Interviewer: What surface of the target does the binder cover?

Designer: It covers a helix with exposed proline, leucine and tryptophan side chains, the strands beside it and a rim of charged residues. The target is a polymerase nucleotidyl transferase domain-containing protein from Hyphomicrobiales, and the binder is a helical minibinder of 92 residues. Every structure and binding outcome here is predicted, and none is measured.

Interviewer: The target sequence is: MRRLAEKQRAQVPVEIQPLIDAIKVRLNPESIWLFGSRARGDNRPDSDWDILVALPDDAKPELLDPLVAWTIKNEIGIPATILSTTSSDLAASWNSKNTIAYDVARGGRRLDV

The starting binder, our initial working design, is: SVEERMRELLADDGFLNAAIEALKGLKGKEAEETAKQIAKEVLDETGATDPKARVQFLDLFKDFMLYFKAFPKPLTTLKTRFSNDVNKLHNQ

Structure prediction before any mutation:
């Protein structure tokens, strides 16, 4: 686990490393995904960082509250949209067109191991 | 206040259903901007309000609507969660 996190850290864009570290500490996720224009490489310089966080299915329900993820990015001060879900909900939406999970499946980049 | 107005809107099923419908089929930046615009138009009708609270609320509303667009939940869950979040943000 620790060795995989170090490998994943080398792949995380340096601009958002503090945000990813905070997400790991505060949410203890099973996976973290970059998606949207920054994952595709067609972003503008001022584009938000689109991040999907998948929590263990037995995570405390309050950790899925959008306010929790929003507070993390607001405290760090990085312009981001952080969406948190469970690994099961992510899998259930993986092939559903017009969902963010579908965008993650097609063009997302895993930021953890 | 911004909080009071937003709590009134969250008690309005018509507003929430219209917001969800307006976001159907939108993606990326367009969905984000539309979610912010929906809340901004309603807040503007209430007159002048605290600029910091407006910026924070619009950004939180955008994240919340994108969350529910990505992972559809019953409307009652949306209303309860967002009302609680507005209260928490206001009390910070």
């Amino acid at each position: 686990m620790r060795r995989l996190a170090e490998k994943q850290r080398a792949q995380v864009p340096v601009e958002i490393q503090p945000l990813i570290d905070a997400i790991k500490v505060r949410l203890n996720p099973e996976s973290i995904w970059l998606f949207g224009s920054r994952a595709r490489g067609d972003n503008r310089p001022d584009s938000d960082w689109d991040i999907l966080v998948a929590l263990p299915d037995d995570a405390k329900p309050e950790l899925l509250d959008p306010l929790v993820a929003w507070t993390i990015k607001n405290e760090i001060g990085i312009p981001a949209t952080i969406l948190s879900t469970t690994s099961s909900d992510l899998a259930a939406s993986w092939n559903s067109k017009n969902t963010i999970a579908y965008d993650v499946a097609r063009g997302g980049r895993r930021l953890d191991v | 206040s911004v909080e009071e107005r937003m709590r009134e809107l969250l008690a309005d099923d018509g507003f929430l259903n219209a917001a969800i419908e307006a976001l159907k089929g939108l993606k990326g930046k367009e969905a984000e901007e539309t979610a912010k615009q929906i809340a901004k138009e309603v807040l503007d009708e209430t007159g002048a309000t605290d600029p910091k609270a407006r910026v924070q609320f619009l950004d939180l509303f955008k994240d919340f609507m994108l969350y529910f667009k990505a992972f559809p939940k019953p409307l009652t869950t949306l209303k309860t969660r967002f009302s609680n979040d507005v209260n928490k943000l206001h009390n910070q």

What does the binder mutation Y67Q do?

Designer: Y67, on helix 4, rests against target P66. With glutamine, the variant is far more likely to bind, by the model, and becomes the working design. Q67 still touches P66, and it also meets target S84 and hydrogen bonds to its backbone. The flexible amide probably suits this strand's polar backbone better than a bulky ring does.

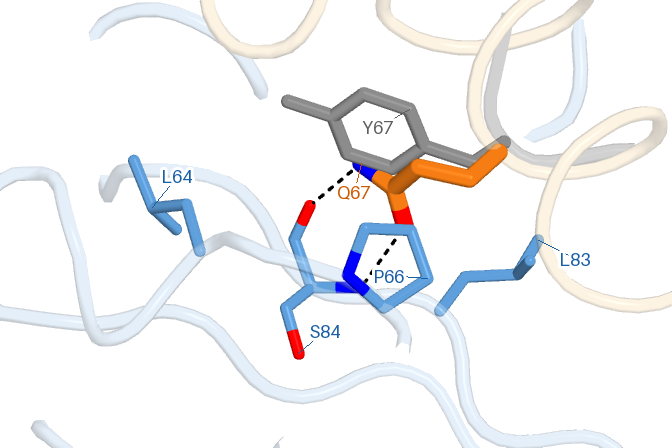
Y67Q, with the old side chain gray, the new one orange, and target L64, P66, L83 and S84 blue. Here and below, any dashes link polar atoms that lie close in one sampled model; some don't hold up in repeat predictions, and the text doesn't count them.

Interviewer: What about L66M, next door?

Designer: L66 only grazes target T81 and L83. The predicted chance of binding hardly moves, so leucine stays. Methionine settles against T81, but exchanging one hydrophobic side chain for another seems to add little here.

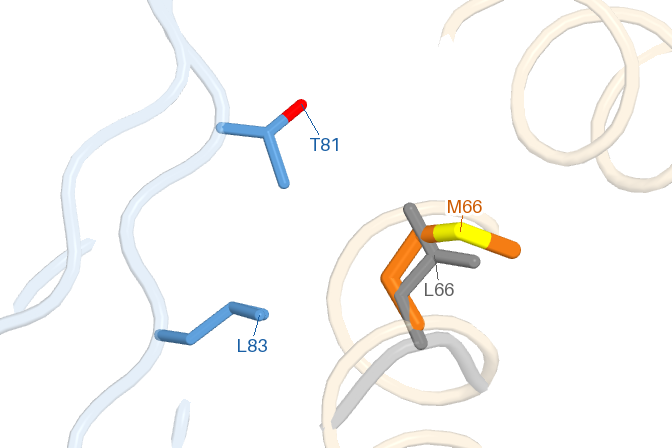
L66M beside target T81 and L83.

Interviewer: How does K27R fare?

Designer: K27, in a binder loop, forms a salt bridge with target D103. The model rates this variant less likely to bind, and it is set aside. Arginine lies against target N98 instead. The charge is preserved but the pairing is lost, which may explain the decline.

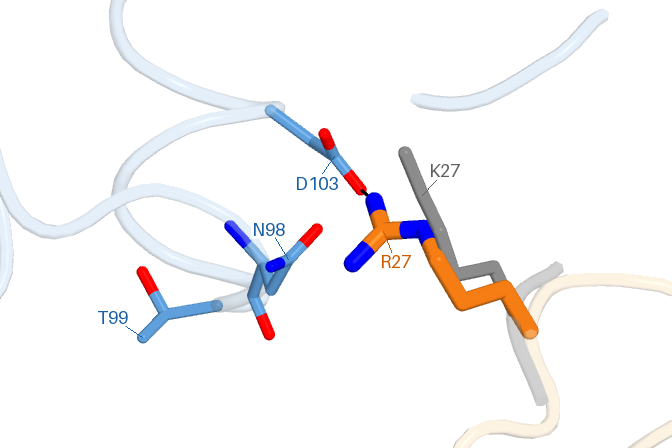
K27R near target N98, T99 and D103.

Interviewer: And F71Q?

Designer: F71, in the loop after helix 4, sits against target L52 and T85. Binding becomes much less likely in the model, so phenylalanine stays. Glutamine keeps T85 and hydrogen bonds to target D89, but loses L52, and the binder shifts position. A polar amide apparently cannot replace the ring against that leucine.

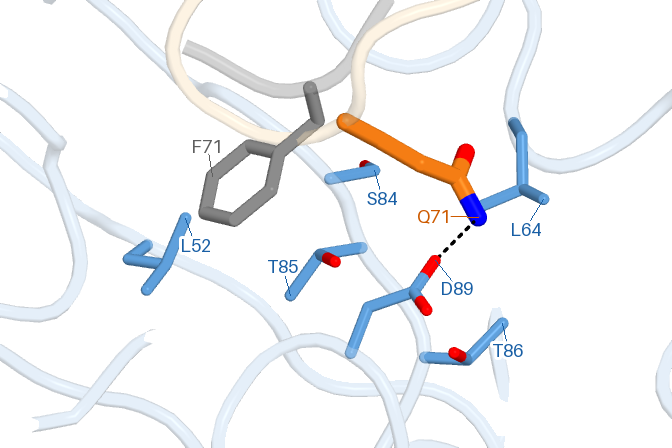
F71Q among target residues including L52, T85 and D89.

Interviewer: What happens with K88Y?

Designer: In the working design, K88 on helix 5 has no consistent partner. The tyrosine variant is more likely to bind, by the model, and is carried forward. Y88 covers target L67, plausibly shielding its hydrophobic surface with a broad ring. Other contacts rearrange too, with binder Q67 gaining a hydrogen bond to the backbone of target L64.

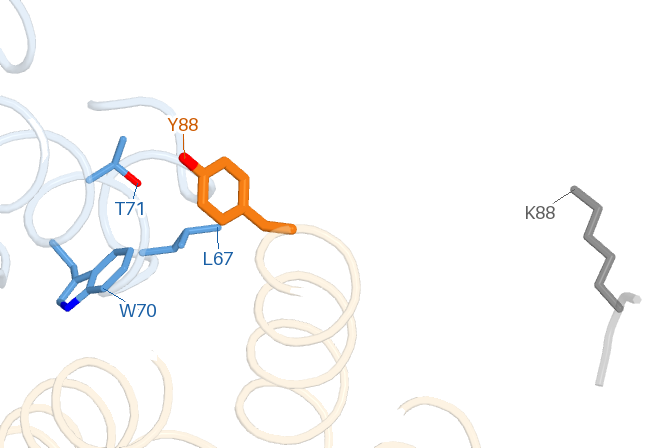
K88Y near target L67, W70 and T71, with the old binder laid onto the new pose.

Interviewer: And Y88V, at the same position?

Designer: This replaces the ring lying on target L67. The model finds the variant far less likely to bind, and tyrosine remains. Valine still touches L67, though binder F71 loses target L90. A short, branched side chain may cover less surface and suit a helix less well, but the contacts alone don't explain so large a drop.

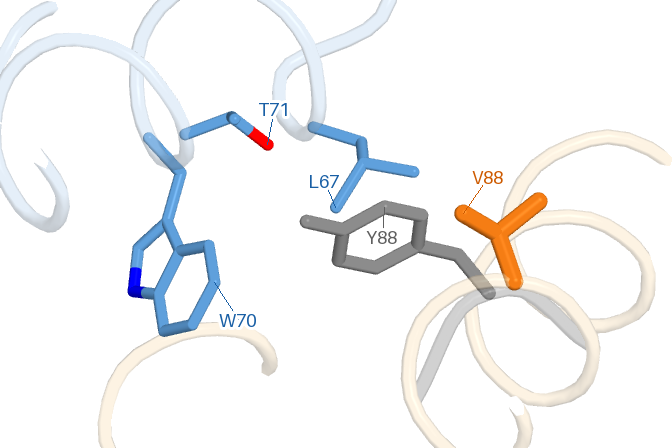
Y88V beside target L67, W70 and T71.

Interviewer: What does L60M do?

Designer: L60, on helix 4, touches target L67 and W70. Methionine makes binding more likely in the prediction and joins the working design. M60 itself keeps only W70, but binder Y88 now reaches that tryptophan too, and binder N84 hydrogen bonds to target D65. The unbranched chain may let its neighbours settle more favorably.

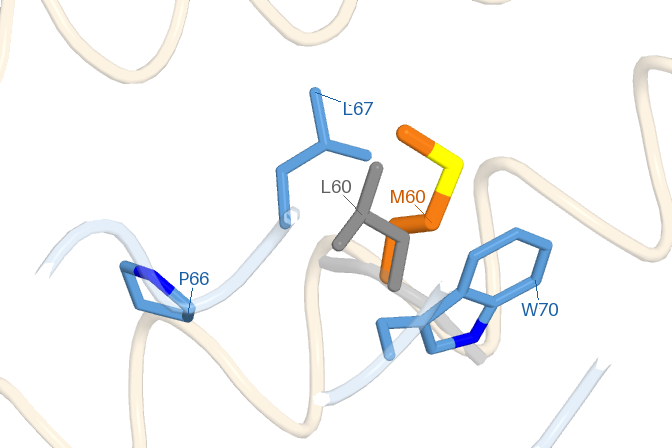
L60M with target P66, L67 and W70.

Interviewer: How about K73H?

Designer: The binder's K73, in a loop, makes a salt bridge with target D89. This variant is much less likely to bind, by the model, so lysine is kept. Histidine only brushes D89, and the bond between binder N84 and target D65 disappears. Being shorter and mostly neutral, histidine probably cannot sustain the charge pair.

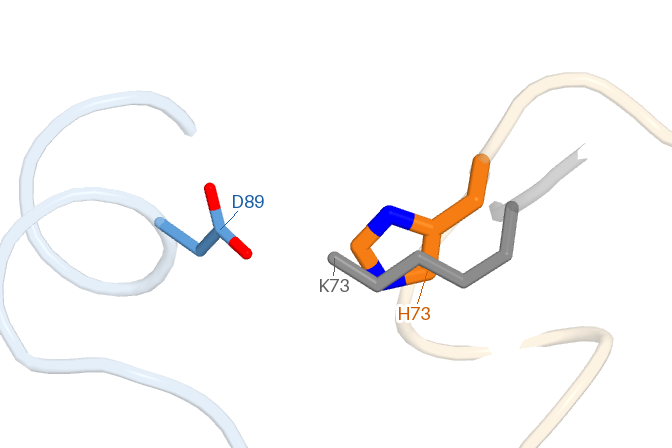
K73H beside target D89.

Interviewer: What comes of R81N?

Designer: R81, on helix 5, lies along target D65 and P66. The modelled likelihood of binding falls sharply, and arginine stays. Asparagine has no lasting contact, while binder N84 loses D65 and binder Y88 loses target L67 and W70. Asparagine is a poor helix former and may disturb how this whole helix sits.

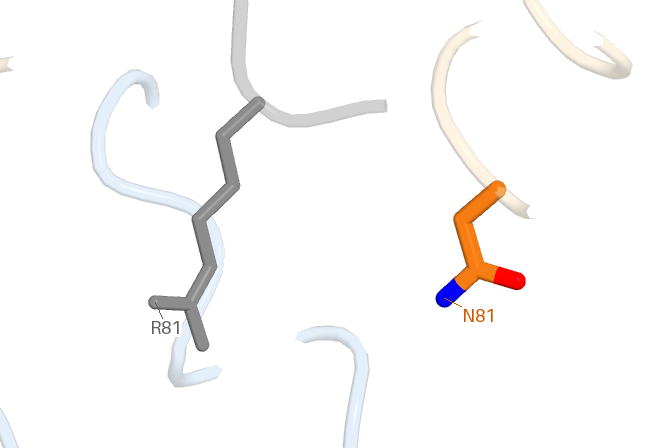
R81N, with the old binder laid onto the new pose and no target residue close enough to draw.

Interviewer: And K62N?

Designer: K62, on helix 4, hydrogen bonds to target T81 and sits near the like charge of target K73. By the model, the variant is far less likely to bind, so it is dropped. N62 has no steady partner, and binder K27, Q67 and N84 also lose contacts. That wider loosening may matter more than the lysine's own bond.

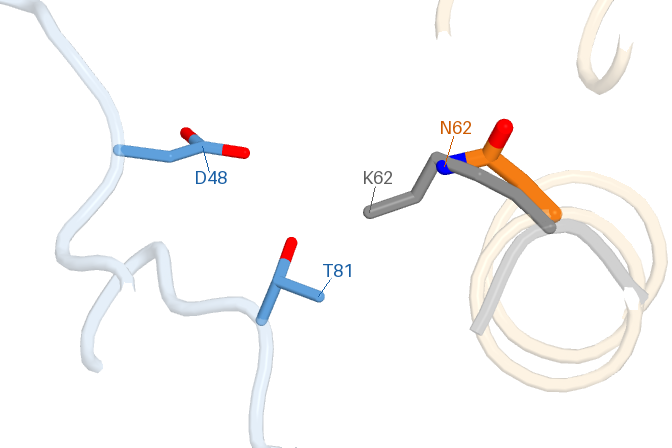
K62N near target D48 and T81.

Interviewer: What about D85A?

Designer: D85, on helix 5, holds its negative charge close to target D65. The alanine variant comes out more likely to bind in the model and becomes the working design. A85 just skims target L67, and binder M60 regains contact with that leucine. Relief of charge repulsion is the likely reason, perhaps helped by alanine's preference for helices.

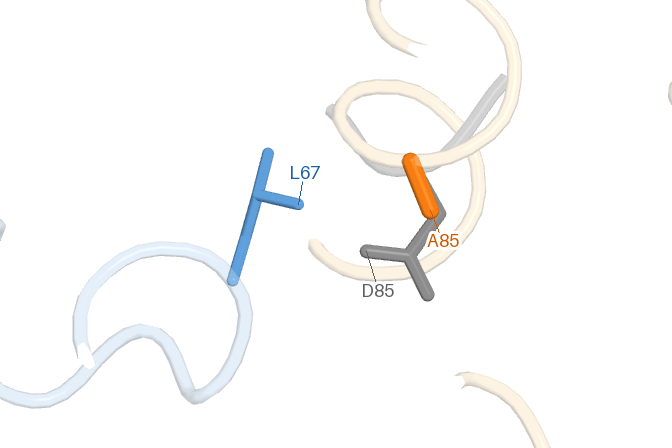
D85A beside target L67.

Interviewer: How does K62R compare?

Designer: Binder K62 now has a salt bridge to target D48 as well as its bond to target T81. Arginine leaves the predicted chance of binding about level and is not adopted. It keeps the bridge, remains near target K73 and loses the T81 bond, suggesting that this bond is dispensable.

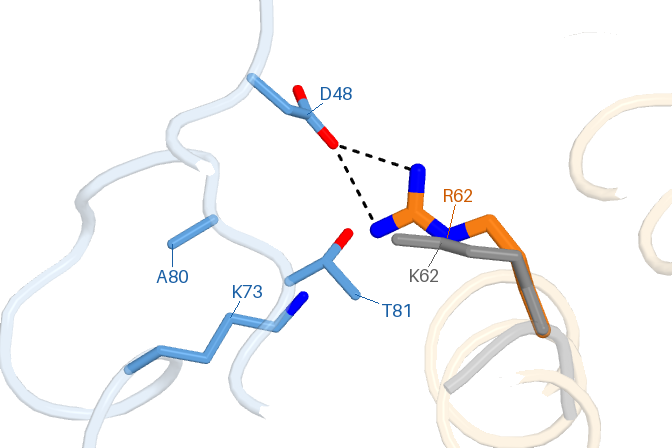
K62R with target D48, K73, A80 and T81.

Interviewer: What does F64A do?

Designer: F64, on helix 4, leans on target P66 and L67. The variant is about as likely to bind, by the model, so phenylalanine stays. Alanine scarcely reaches P66, but binder Q67 gains contacts with target L64 and S84, which may offset the missing ring.

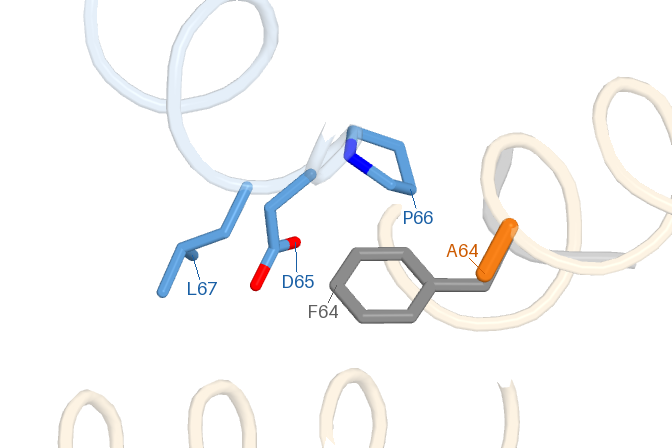
F64A near target D65, P66 and L67.

Interviewer: And A22Q?

Designer: A22, on helix 2, makes no regular contact with the target. The model sees no real change in the likelihood of binding, and alanine is retained. Glutamine finds no partner either, presumably because the position lies outside the interface.

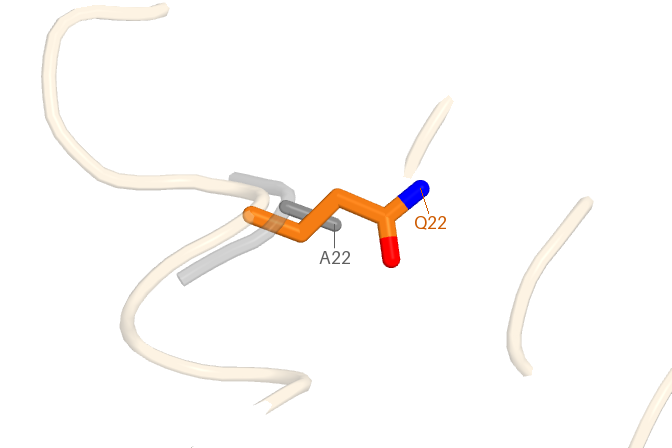
A22Q, with no target residue close enough to draw.

Interviewer: What happens with R81W?

Designer: Binder R81 still rests on target D65 and P66. Predicted binding is about equally likely with tryptophan, so the working design stands. The ring touches the same residues, which suggests that a positive charge is not essential here.

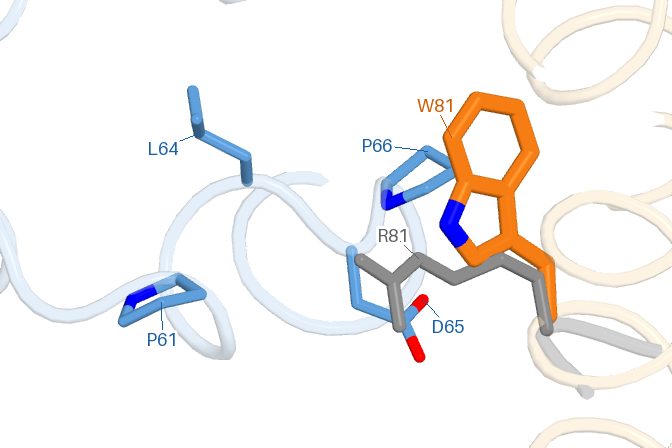
R81W with target P61, L64, D65 and P66.

Interviewer: How about K62E?

Designer: This reverses the charge of the lysine that pairs with target D48 and bonds to target T81. The model judges binding roughly as likely as before, and lysine stays. Glutamate has no stable contact, so those interactions appear optional in this design. Local contacts don't explain why asparagine fares so differently, though glutamate suits helices better and this variant also carries D85A.

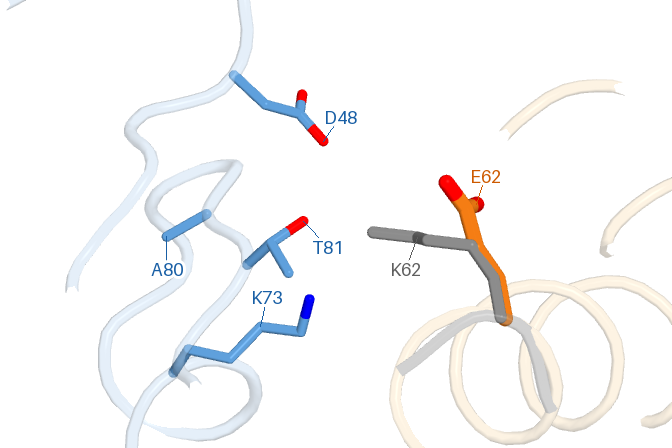
K62E near target D48, K73, A80 and T81.

Interviewer: And Y88F?

Designer: Binder Y88 lies across target L67 and W70. Removing its hydroxyl makes binding neither clearly more nor less likely in the model, so tyrosine remains. Phenylalanine keeps both contacts. Taken with the valine result, this points to the aromatic ring as the useful part.

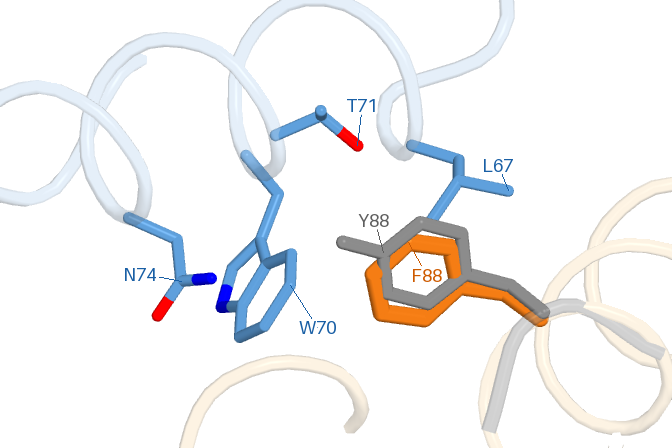
Y88F beside target L67, W70, T71 and N74.

Interviewer: What does R81A do?

Designer: It trims away the long side chain lying on target D65 and P66. The computed likelihood of binding is much the same, and arginine is kept. Alanine still touches P66, and binder N84 and Y88 hold their contacts. That fits the idea that asparagine unsettles the helix, although D85A is present here and absent from that variant.

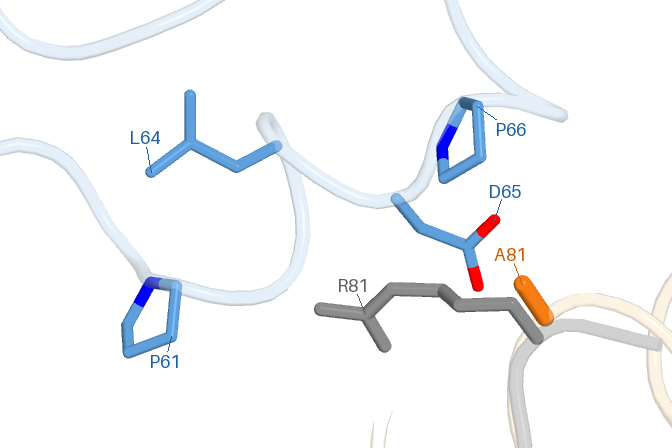
R81A with target P61, L64, D65 and P66.

Interviewer: And E32V?

Designer: E32, on helix 3, sits near the like charge of target D48. By the model, the chance of binding is essentially unchanged, and the mutation is not carried forward. Valine removes the charge and makes no steady contact, while binder F71 picks up target I100. Any repulsion at this edge is probably mild.

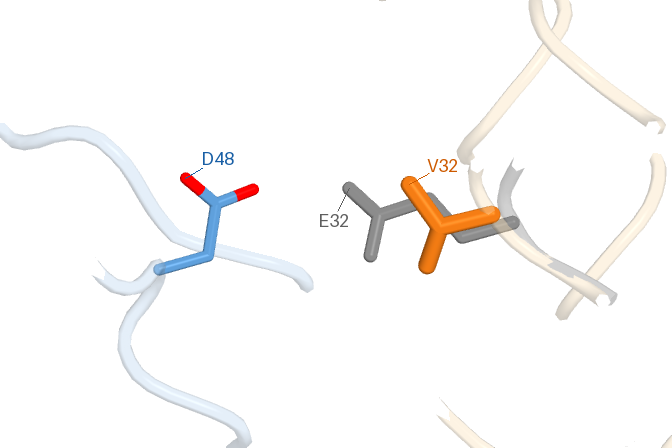
E32V near target D48.

Interviewer: Which design is best overall?

Designer: The one carrying Y67Q, K88Y, L60M and D85A. By the model it is far more likely to bind than the start, and its interface is predicted with confidence. Its sequence is: SVEERMRELLADDGFLNAAIEALKGLKGKEAEETAKQIAKEVLDETGATDPKARVQFLDMFKDFMLQFKAFPKPLTTLKTRFSNAVNYLHNQ

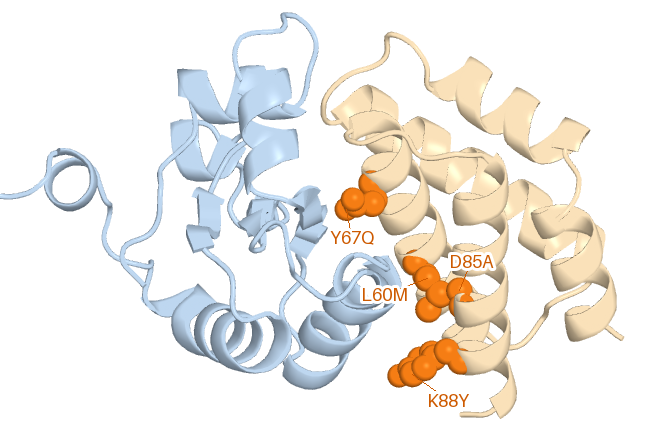
The final complex, with the target pale blue, the binder pale orange and the side chains that differ from the start as orange spheres.

Interviewer: What does this target want from a binder?

Designer: The predictions favor hydrophobic cover over target L67 and W70, from methionine at binder position 60 and an aromatic ring at 88. Along the strands, they favor glutamine at binder 67, bonding to the backbone of target S84, and phenylalanine at binder 71, against target L52. At the rim, they favor lysine at binder 73, opposite target D89, lysine over arginine at 27, and a small neutral residue at 85, near target D65. Binder D59 and D63 also pair with target K73, though no variant tests them.

The changes to avoid, by the model, are a polar amide at binder 71, histidine at 73, valine at 88, an acid at 85, and asparagine at the helical positions 62 and 81. Those last positions otherwise accept quite different side chains, apparently so long as the surrounding contacts stay in place.